# Shaping a nanobody against a DUF2314 domain

How does a binder grip a surface where opposite charges lie among aromatic rings? Burying a charge costs it its water, while a ring offers little unless something fits against it. That was the problem posed by this site, a patch of strands and loops on a DUF2314 domain-containing protein from an unclassified Caudoviricetes phage. Every structure and outcome here was computed, and none was measured.

The target was: MLRQKISFINGEEMNRLHPATFEIPSENFRRNVPDGAYVKVGLKKEGEMSERFWAKVTKSRVVDGNIRYEAEVSNDLVFYNYKFGDKIGFGPENVLGYTEN

The starting nanobody was: QVQLQESGGGLVQAGGSLTLSCAVSGLRVSRYSMGWFRQAPGKEREFVAAINAPGGRTYYTDSVKGRFTISRDNAKNTVFLQMNSLKPEDTAVYYCAAASSGLIGDRFPEEEVYYWGQGTQVTVSS

Co-folded model of the target and the binder:
Amino acid sequence: MLRQKISFINGEEMNRLHPATFEIPSENFRRNVPDGAYVKVGLKKEGEMSERFWAKVTKSRVVDGNIRYEAEVSNDLVFYNYKFGDKIGFGPENVLGYTEN
Amino acid sequence: QVQLQESGGGLVQAGGSLTLSCAVSGLRVSRYSMGWFRQAPGKEREFVAAINAPGGRTYYTDSVKGRFTISRDNAKNTVFLQMNSLKPEDTAVYYCAAASSGLIGDRFPEEEVYYWGQGTQVTVSS
Repeated sequence: MLRQKISFINGEEMNRLHPATFEIPSENFRRNVPDGAYVKVGLKKEGEMSERFWAKVTKSRVVDGNIRYEAEVSNDLVFYNYKFGDKIGFGPENVLGYTEN
Repeated sequence: QVQLQESGGGLVQAGGSLTLSCAVSGLRVSRYSMGWFRQAPGKEREFVAAINAPGGRTYYTDSVKGRFTISRDNAKNTVFLQMNSLKPEDTAVYYCAAASSGLIGDRFPEEEVYYWGQGTQVTVSS
């Protein structure tokens, strides 16, 4: 039995493919998300619904020349098994939105 | 099983006030984006107000800014819409809404709402 991998939506790729209809924050914002900020990310799995949700960034670092964020899930998810407070990691390419709370 | 139940609607004179409540079971209002939509007779349902899951940031459609306030009580698992300075054009059925994604309404397509209440009628007489 093959299981499809759960992955983060790549917003940079989606914006490149659909520039008129798939908007993302500026590259400068996505590369400079401050600790404590809330960003929108999304999960996808082939053949299943995608789900966008909020995550609070707790730390950023550079790994092999790439910016990586550590964050905490800030919604209970409906279609994926993540709960408020779960830890996740993603990059600037995965940042789909933000809130200025 | 998720259930959203609105209350507090009714008939009120122009200039009056009402508080709508949305009692929620089956999810935690602190961890969902919650909001209110309304539908006047013969019109499409429209966004009114939302309170975002992260940080509690609130959003309002322009026609209600300064008059309506959305809030939530996490201990009671309840969302409120305080409506002041009511006008006849506020007459509508008001629906409570929940989404797991961020903003509801202007920044969230209505199709991202996962759960709807049954609605409560608000009628503002001139």

Numbering runs sequentially along each chain, without an antibody scheme. At the start, the binder's CDR1 lay against target Asn75 and Asp76, CDR2 against Tyr38, Trp54 and the C-terminal tail, and CDR3 against Arg52, Val78 and Phe79. Each variant carried substitutions in the binder and was compared with the parent, the best design up to that point.

1. Ser33→Asp, in CDR1, seemed to enhance predicted affinity. The serine had only grazed target Trp54 and Asn75, whereas aspartate hydrogen-bonded to Trp54, whose indole NH is a natural partner for a carboxylate. The backbone of binder Ser101 and Leu103 also gained hydrogen bonds to target Lys40. This variant became the parent.

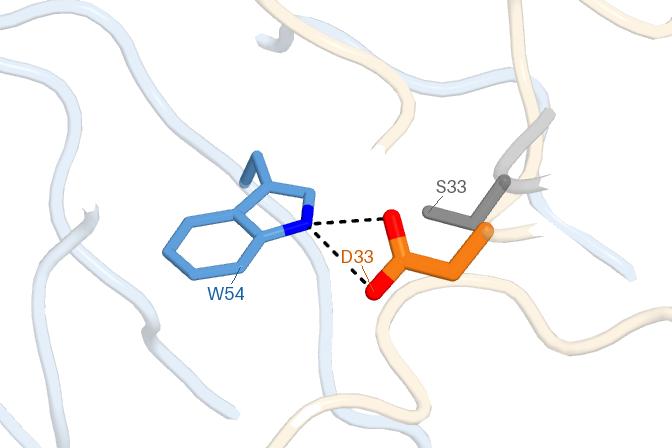
Ser33→Asp beside target Trp54, with the old side chain gray, the new one orange and target residues blue. Each close-up shows one of several predicted models, with close polar atoms joined by dashes; only those that persist from model to model count as bonds in the text.

2. Following Ser100→Thr, in CDR3, the nanobody was predicted to bind more strongly. Serine had hydrogen-bonded to target Glu51. Threonine bonded instead to the backbone of Arg52 and packed against Asn75, keeping the existing main-chain bond to that residue. Its extra methyl group may have added packing while orienting the hydroxyl. Thr100 was carried forward.

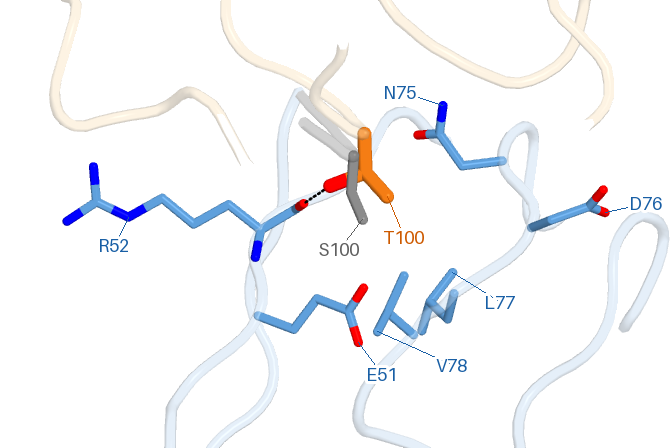
Ser100→Thr with target Glu51, Arg52 and Asn75.

3. For the variant combining Asn52→Lys and Tyr59→Asp in CDR2 with Ile104→Val in CDR3, the computed result was a loss relative to the parent. Asparagine's hydrogen bonds to target Trp54 and Thr99 gave way to simple packing by lysine. Tyrosine's bond to Thr99 vanished, as did isoleucine's faint touch on Lys40. Losing polar partners was a plausible cause, but no single substitution could be blamed.

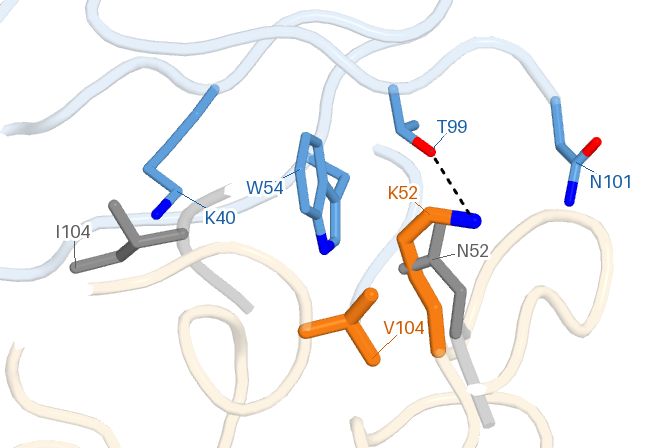
Asn52→Lys and Ile104→Val with target Lys40, Trp54 and Thr99.

4. The short version for Arg31→Lys, in CDR1: likely much worse binding. Arginine had formed a salt bridge with target Asp76, packed against it and Phe84, and bonded to Asn75 through its backbone. Lysine kept the charge, yet the variant could not be placed reliably on the target. The flat guanidinium group, which can pair with an acid while lying against a ring, probably mattered.

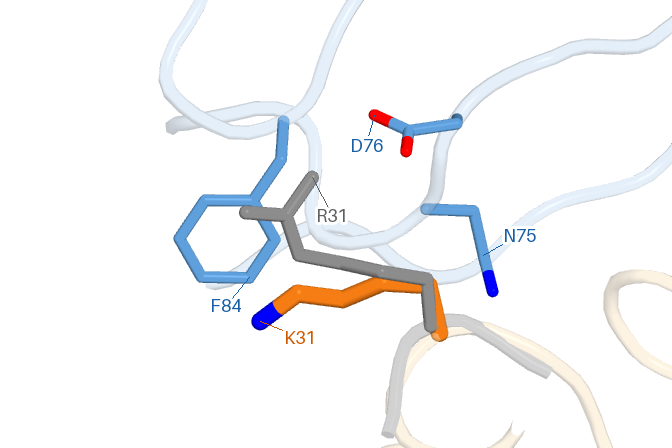
Arg31→Lys near target Asn75, Asp76 and Phe84.

5. Pro54→Tyr, in CDR2, seemed to diminish predicted affinity sharply. Proline had rested against target Tyr38 and Trp54, and with tyrosine no trustworthy binding mode emerged. Proline both stiffens a loop and sits well on aromatic faces, so either property might have been missed.

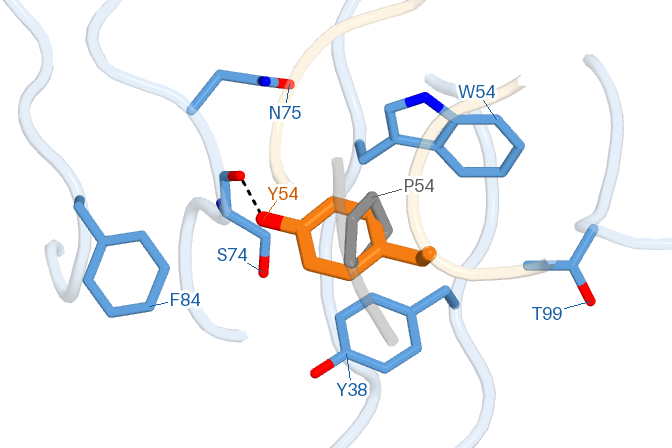
Pro54→Tyr near target Tyr38 and Trp54.

6. After Thr100→Trp, the nanobody was expected to bind far more weakly. The arrangement of the complex became uncertain, leaving no new contacts to interpret. An indole was presumably a poor replacement for a small hydroxyl side chain tucked between the target's Arg52 backbone and Asn75.

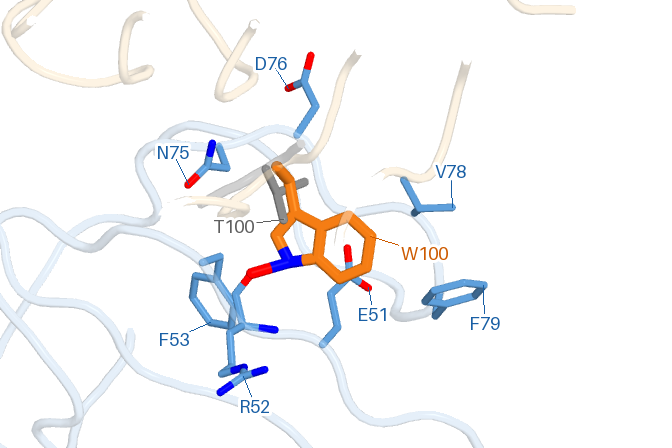
Thr100→Trp among target Glu51, Arg52, Phe53 and Asn75.

7. Arg31→Tyr, Thr100→Asp and Ser101→Met together gave a large predicted loss. They removed the salt bridge to target Asp76 and both CDR3 hydroxyls, in a stretch that had bonded to the backbone of target Arg52 and Phe53. No dependable complex was obtained, and the individual effects could not be separated.

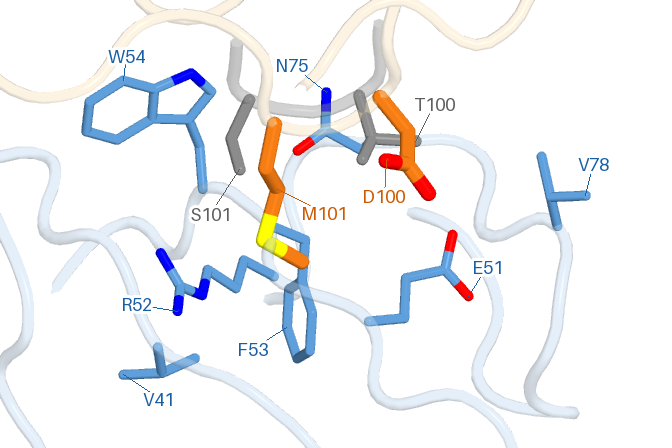
Ser101→Met and Thr100→Asp, with the variant laid onto the parent's pose, near target Glu51, Arg52, Phe53 and Trp54.

8. For Gly55→Ile, in CDR2, the short version was likely much better binding. Glycine had made no lasting contact, while isoleucine packed against target Tyr38 and Thr99, apparently covering unused surface with a branched hydrocarbon. Binder Ser101 gained a hydrogen bond to target Trp54 but lost one to the Arg52 backbone. Binder Asn52 released Trp54, and binder Arg28 lost a salt bridge to Asp76. The new packing seemed to outweigh these losses, and this variant became the parent.

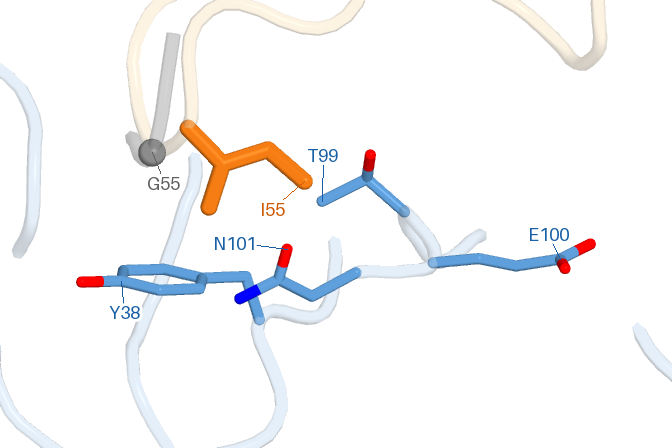
Gly55→Ile with target Tyr38, Thr99, Glu100 and Asn101.

9. Thr100→Phe appeared to lower predicted affinity. The ring packed on target Val78, but threonine's bonds to Arg52 and Asn75 disappeared. Binder Tyr32 also let go of the target's Asp76 backbone, and binder Tyr114 of Glu51. A hydrophobic contact apparently did not repay the disrupted polar network.

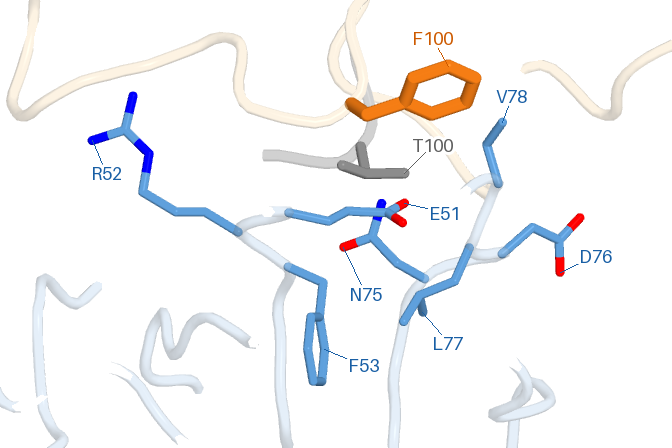
Thr100→Phe with target Arg52, Asn75 and Val78.

10. With Tyr32→Ser, in CDR1, modelled binding was weaker. Tyrosine had packed against target Asp76 and hydrogen-bonded to its backbone, whereas serine merely brushed Asn75. Binder Thr100 also switched its bond from the target's Arg52 backbone to Glu51. Serine retained a hydroxyl but probably lacked the reach and surface of the ring.

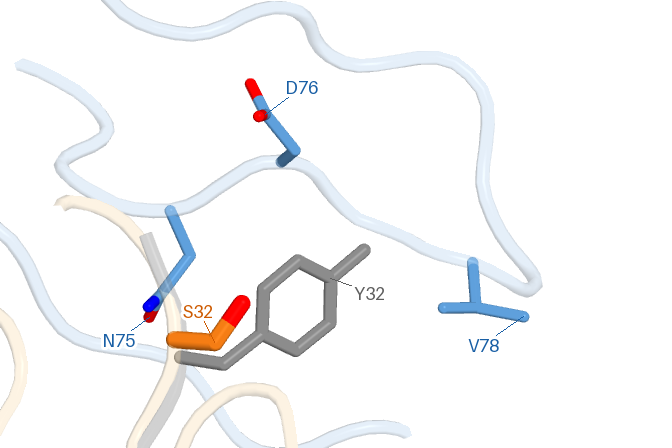
Tyr32→Ser near target Asn75, Asp76 and Val78.

11. For Thr100→Tyr, the computed result was a large loss relative to the parent. Tyrosine packed on target Glu51 and Phe79 and kept the main-chain bond to Asn75, but not the bond to Arg52. Binder Tyr32, Ser101 and Tyr114 all lost hydrogen bonds. A hydroxyl at the far end of a ring apparently could not stand in for one close to the backbone.

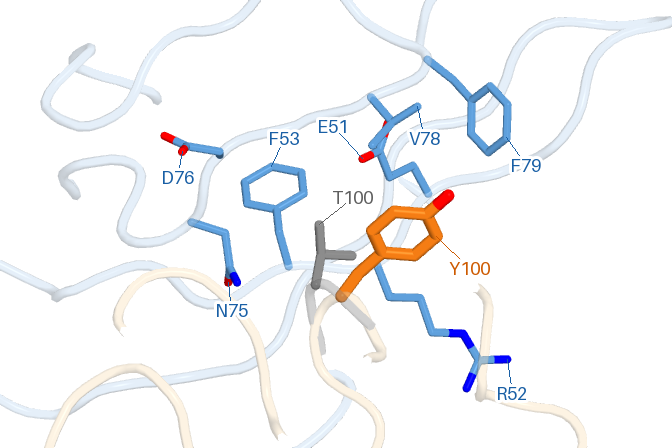
Thr100→Tyr with target Glu51, Arg52, Asn75 and Phe79.

12. Asn52→Tyr, in brief, meant likely much worse binding. Asparagine had hydrogen-bonded to target Thr99, while tyrosine found no stable partner, and binder Ile55 lost its packing on that same threonine. A new bond from binder Arg57 to the target's Asn101 backbone did not make up the difference. As the earlier lysine had hinted, this position seemed to prefer a short polar side chain.

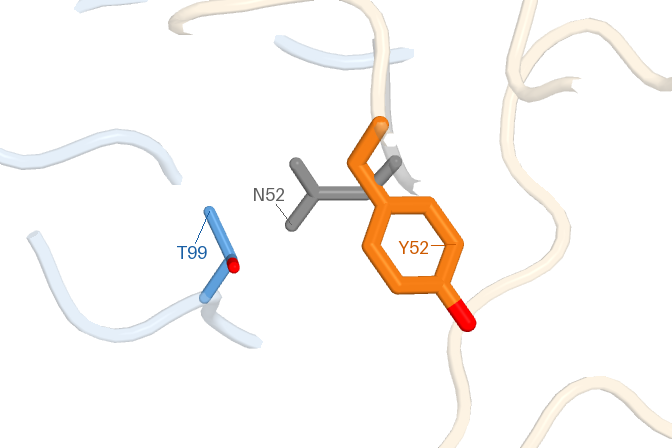
Asn52→Tyr beside target Thr99.

13. Ile55→Pro seemed to reduce predicted affinity greatly. Proline still touched target Tyr38 but no longer packed on Thr99, and several surrounding polar contacts reverted to those seen with glycine. Taken together, the glycine and proline results suggested that this position needed enough reach to span both target residues.

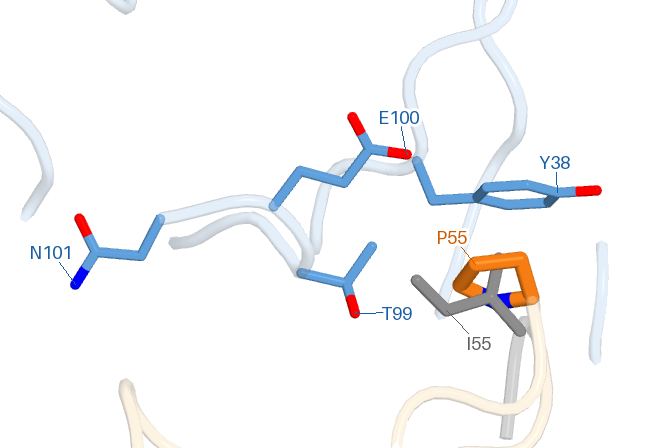
Ile55→Pro with target Tyr38 and Thr99.

14. Following Arg57→Asp, in CDR2, the nanobody was predicted to bind much more weakly. Both side chains only skimmed the target's tail around Thr99 and Glu100, so direct contacts did not explain the drop. Repulsion between the new carboxylate and Glu100 was one possibility, since charges act beyond touching distance.

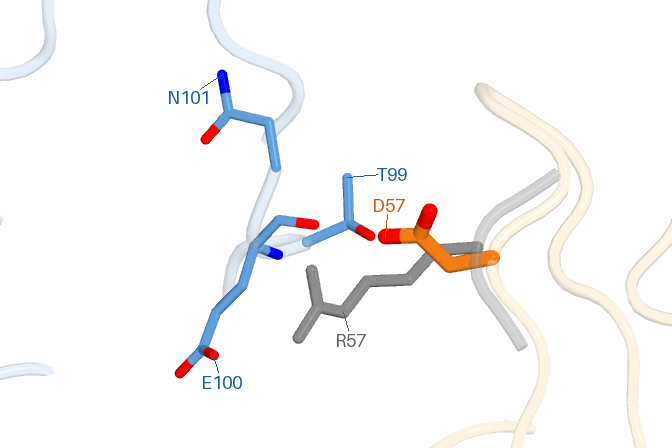
Arg57→Asp near target Thr99, Glu100 and Asn101.

15. The Pro54→His variant showed a large computed loss. Histidine kept contact with target Tyr38, reached Ser74 and Phe84, and hydrogen-bonded to the Ser74 backbone, but it abandoned Trp54. Binder Asn52 and Ser101 lost their bonds to target Thr99 and Trp54, respectively. Together with the tyrosine result, this suggested that proline's compact fit was worth more than a larger ring's reach.

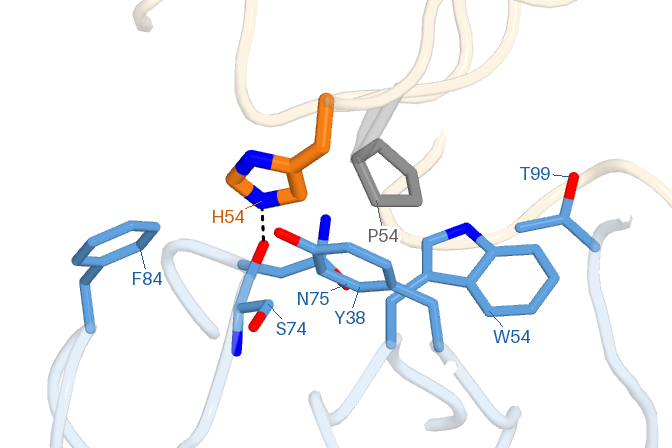
Pro54→His with target Tyr38, Trp54, Ser74 and Phe84.

16. The short version for Ala99→Ser, Ile104→Leu and Glu112→Asp, all in CDR3: likely better binding. Position 99 stayed clear of the target, and position 112 kept its salt bridge to target Arg52. Where isoleucine had grazed Lys40 and Arg52, leucine packed against both and against Leu96, plausibly using the hydrocarbon stems of the basic residues. Binder Asp33 gained a salt bridge to target Lys40, and binder Thr100 gained bonds to Lys40 and Glu51, although some nearby contacts were lost. The credit could not be divided, and all three substitutions were carried forward.

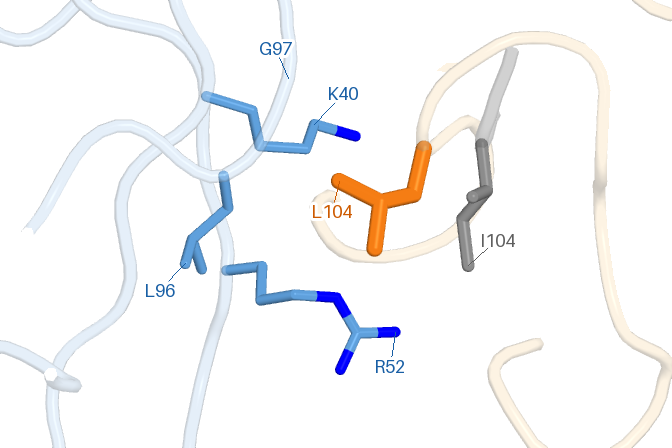
Ile104→Leu with target Lys40, Arg52, Leu96 and Gly97.

17. Thr100→Leu appeared to cut predicted affinity severely. Leucine packed on target Glu51 and Asn75 but gave up the hydrogen bonds to Lys40, Glu51 and Arg52, and binder Asp33 lost its salt bridge. Like the aromatic replacements, it lacked the short hydroxyl side chain that this polar spot seemed to need.

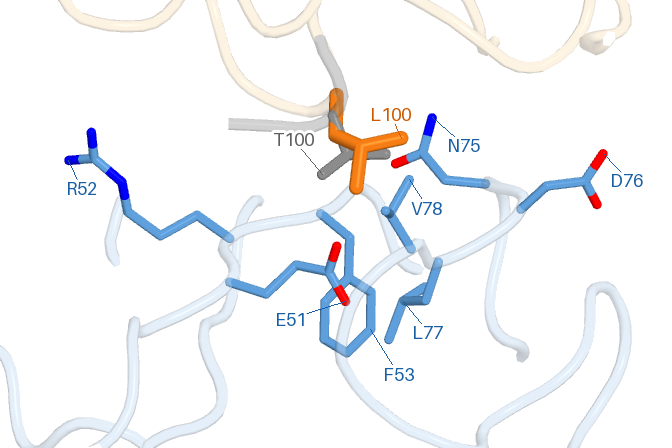
Thr100→Leu with target Glu51, Arg52, Phe53 and Asn75.

The best design overall was variant 16, carrying Ser33→Asp, Gly55→Ile, Ala99→Ser, Ser100→Thr, Ile104→Leu and Glu112→Asp. Its interface was modelled with confidence, and it was predicted to bind far better than the starting nanobody.

Its sequence was: QVQLQESGGGLVQAGGSLTLSCAVSGLRVSRYDMGWFRQAPGKEREFVAAINAPIGRTYYTDSVKGRFTISRDNAKNTVFLQMNSLKPEDTAVYYCAASTSGLLGDRFPEEDVYYWGQGTQVTVSS

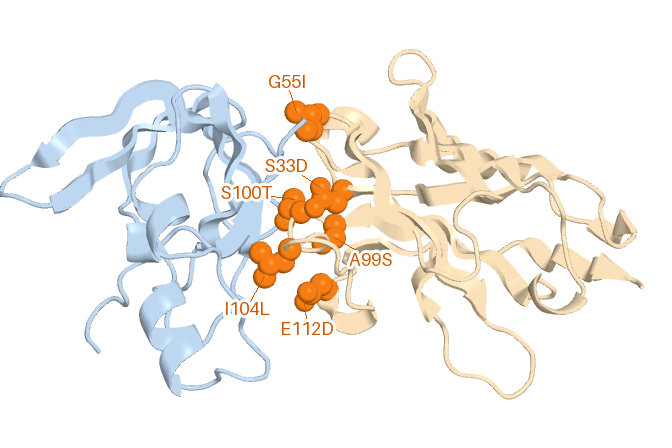
The final complex, with the target pale blue, the binder pale orange and side chains that differ from the start as orange spheres.

So what did this target want? In CDR1, the predictions favored Arg31 and Tyr32 against the target's Asp76 loop, and an acid at 33 facing Trp54 and Lys40. In CDR2, they favored a short polar Asn52 beside target Thr99, a compact Pro54 against Tyr38 and Trp54, and a branched hydrophobic Ile55 spanning Tyr38 and the tail. In CDR3, they favored threonine at 100, bonding to the target's Glu51–Arg52 strand. Ser101, Leu104 and Asp112 surrounded target Arg52, and Tyr114 covered Val78 and Phe79, though none of these was tested alone.

The predictions argued against aromatic or purely hydrocarbon side chains at 100, bulkier rings at 52 or 54, lysine at 31, serine at 32, proline at 55 and an acid at 57. They rewarded added bulk where surface lay uncovered, and generally penalized it where it displaced a well-placed hydrogen bond.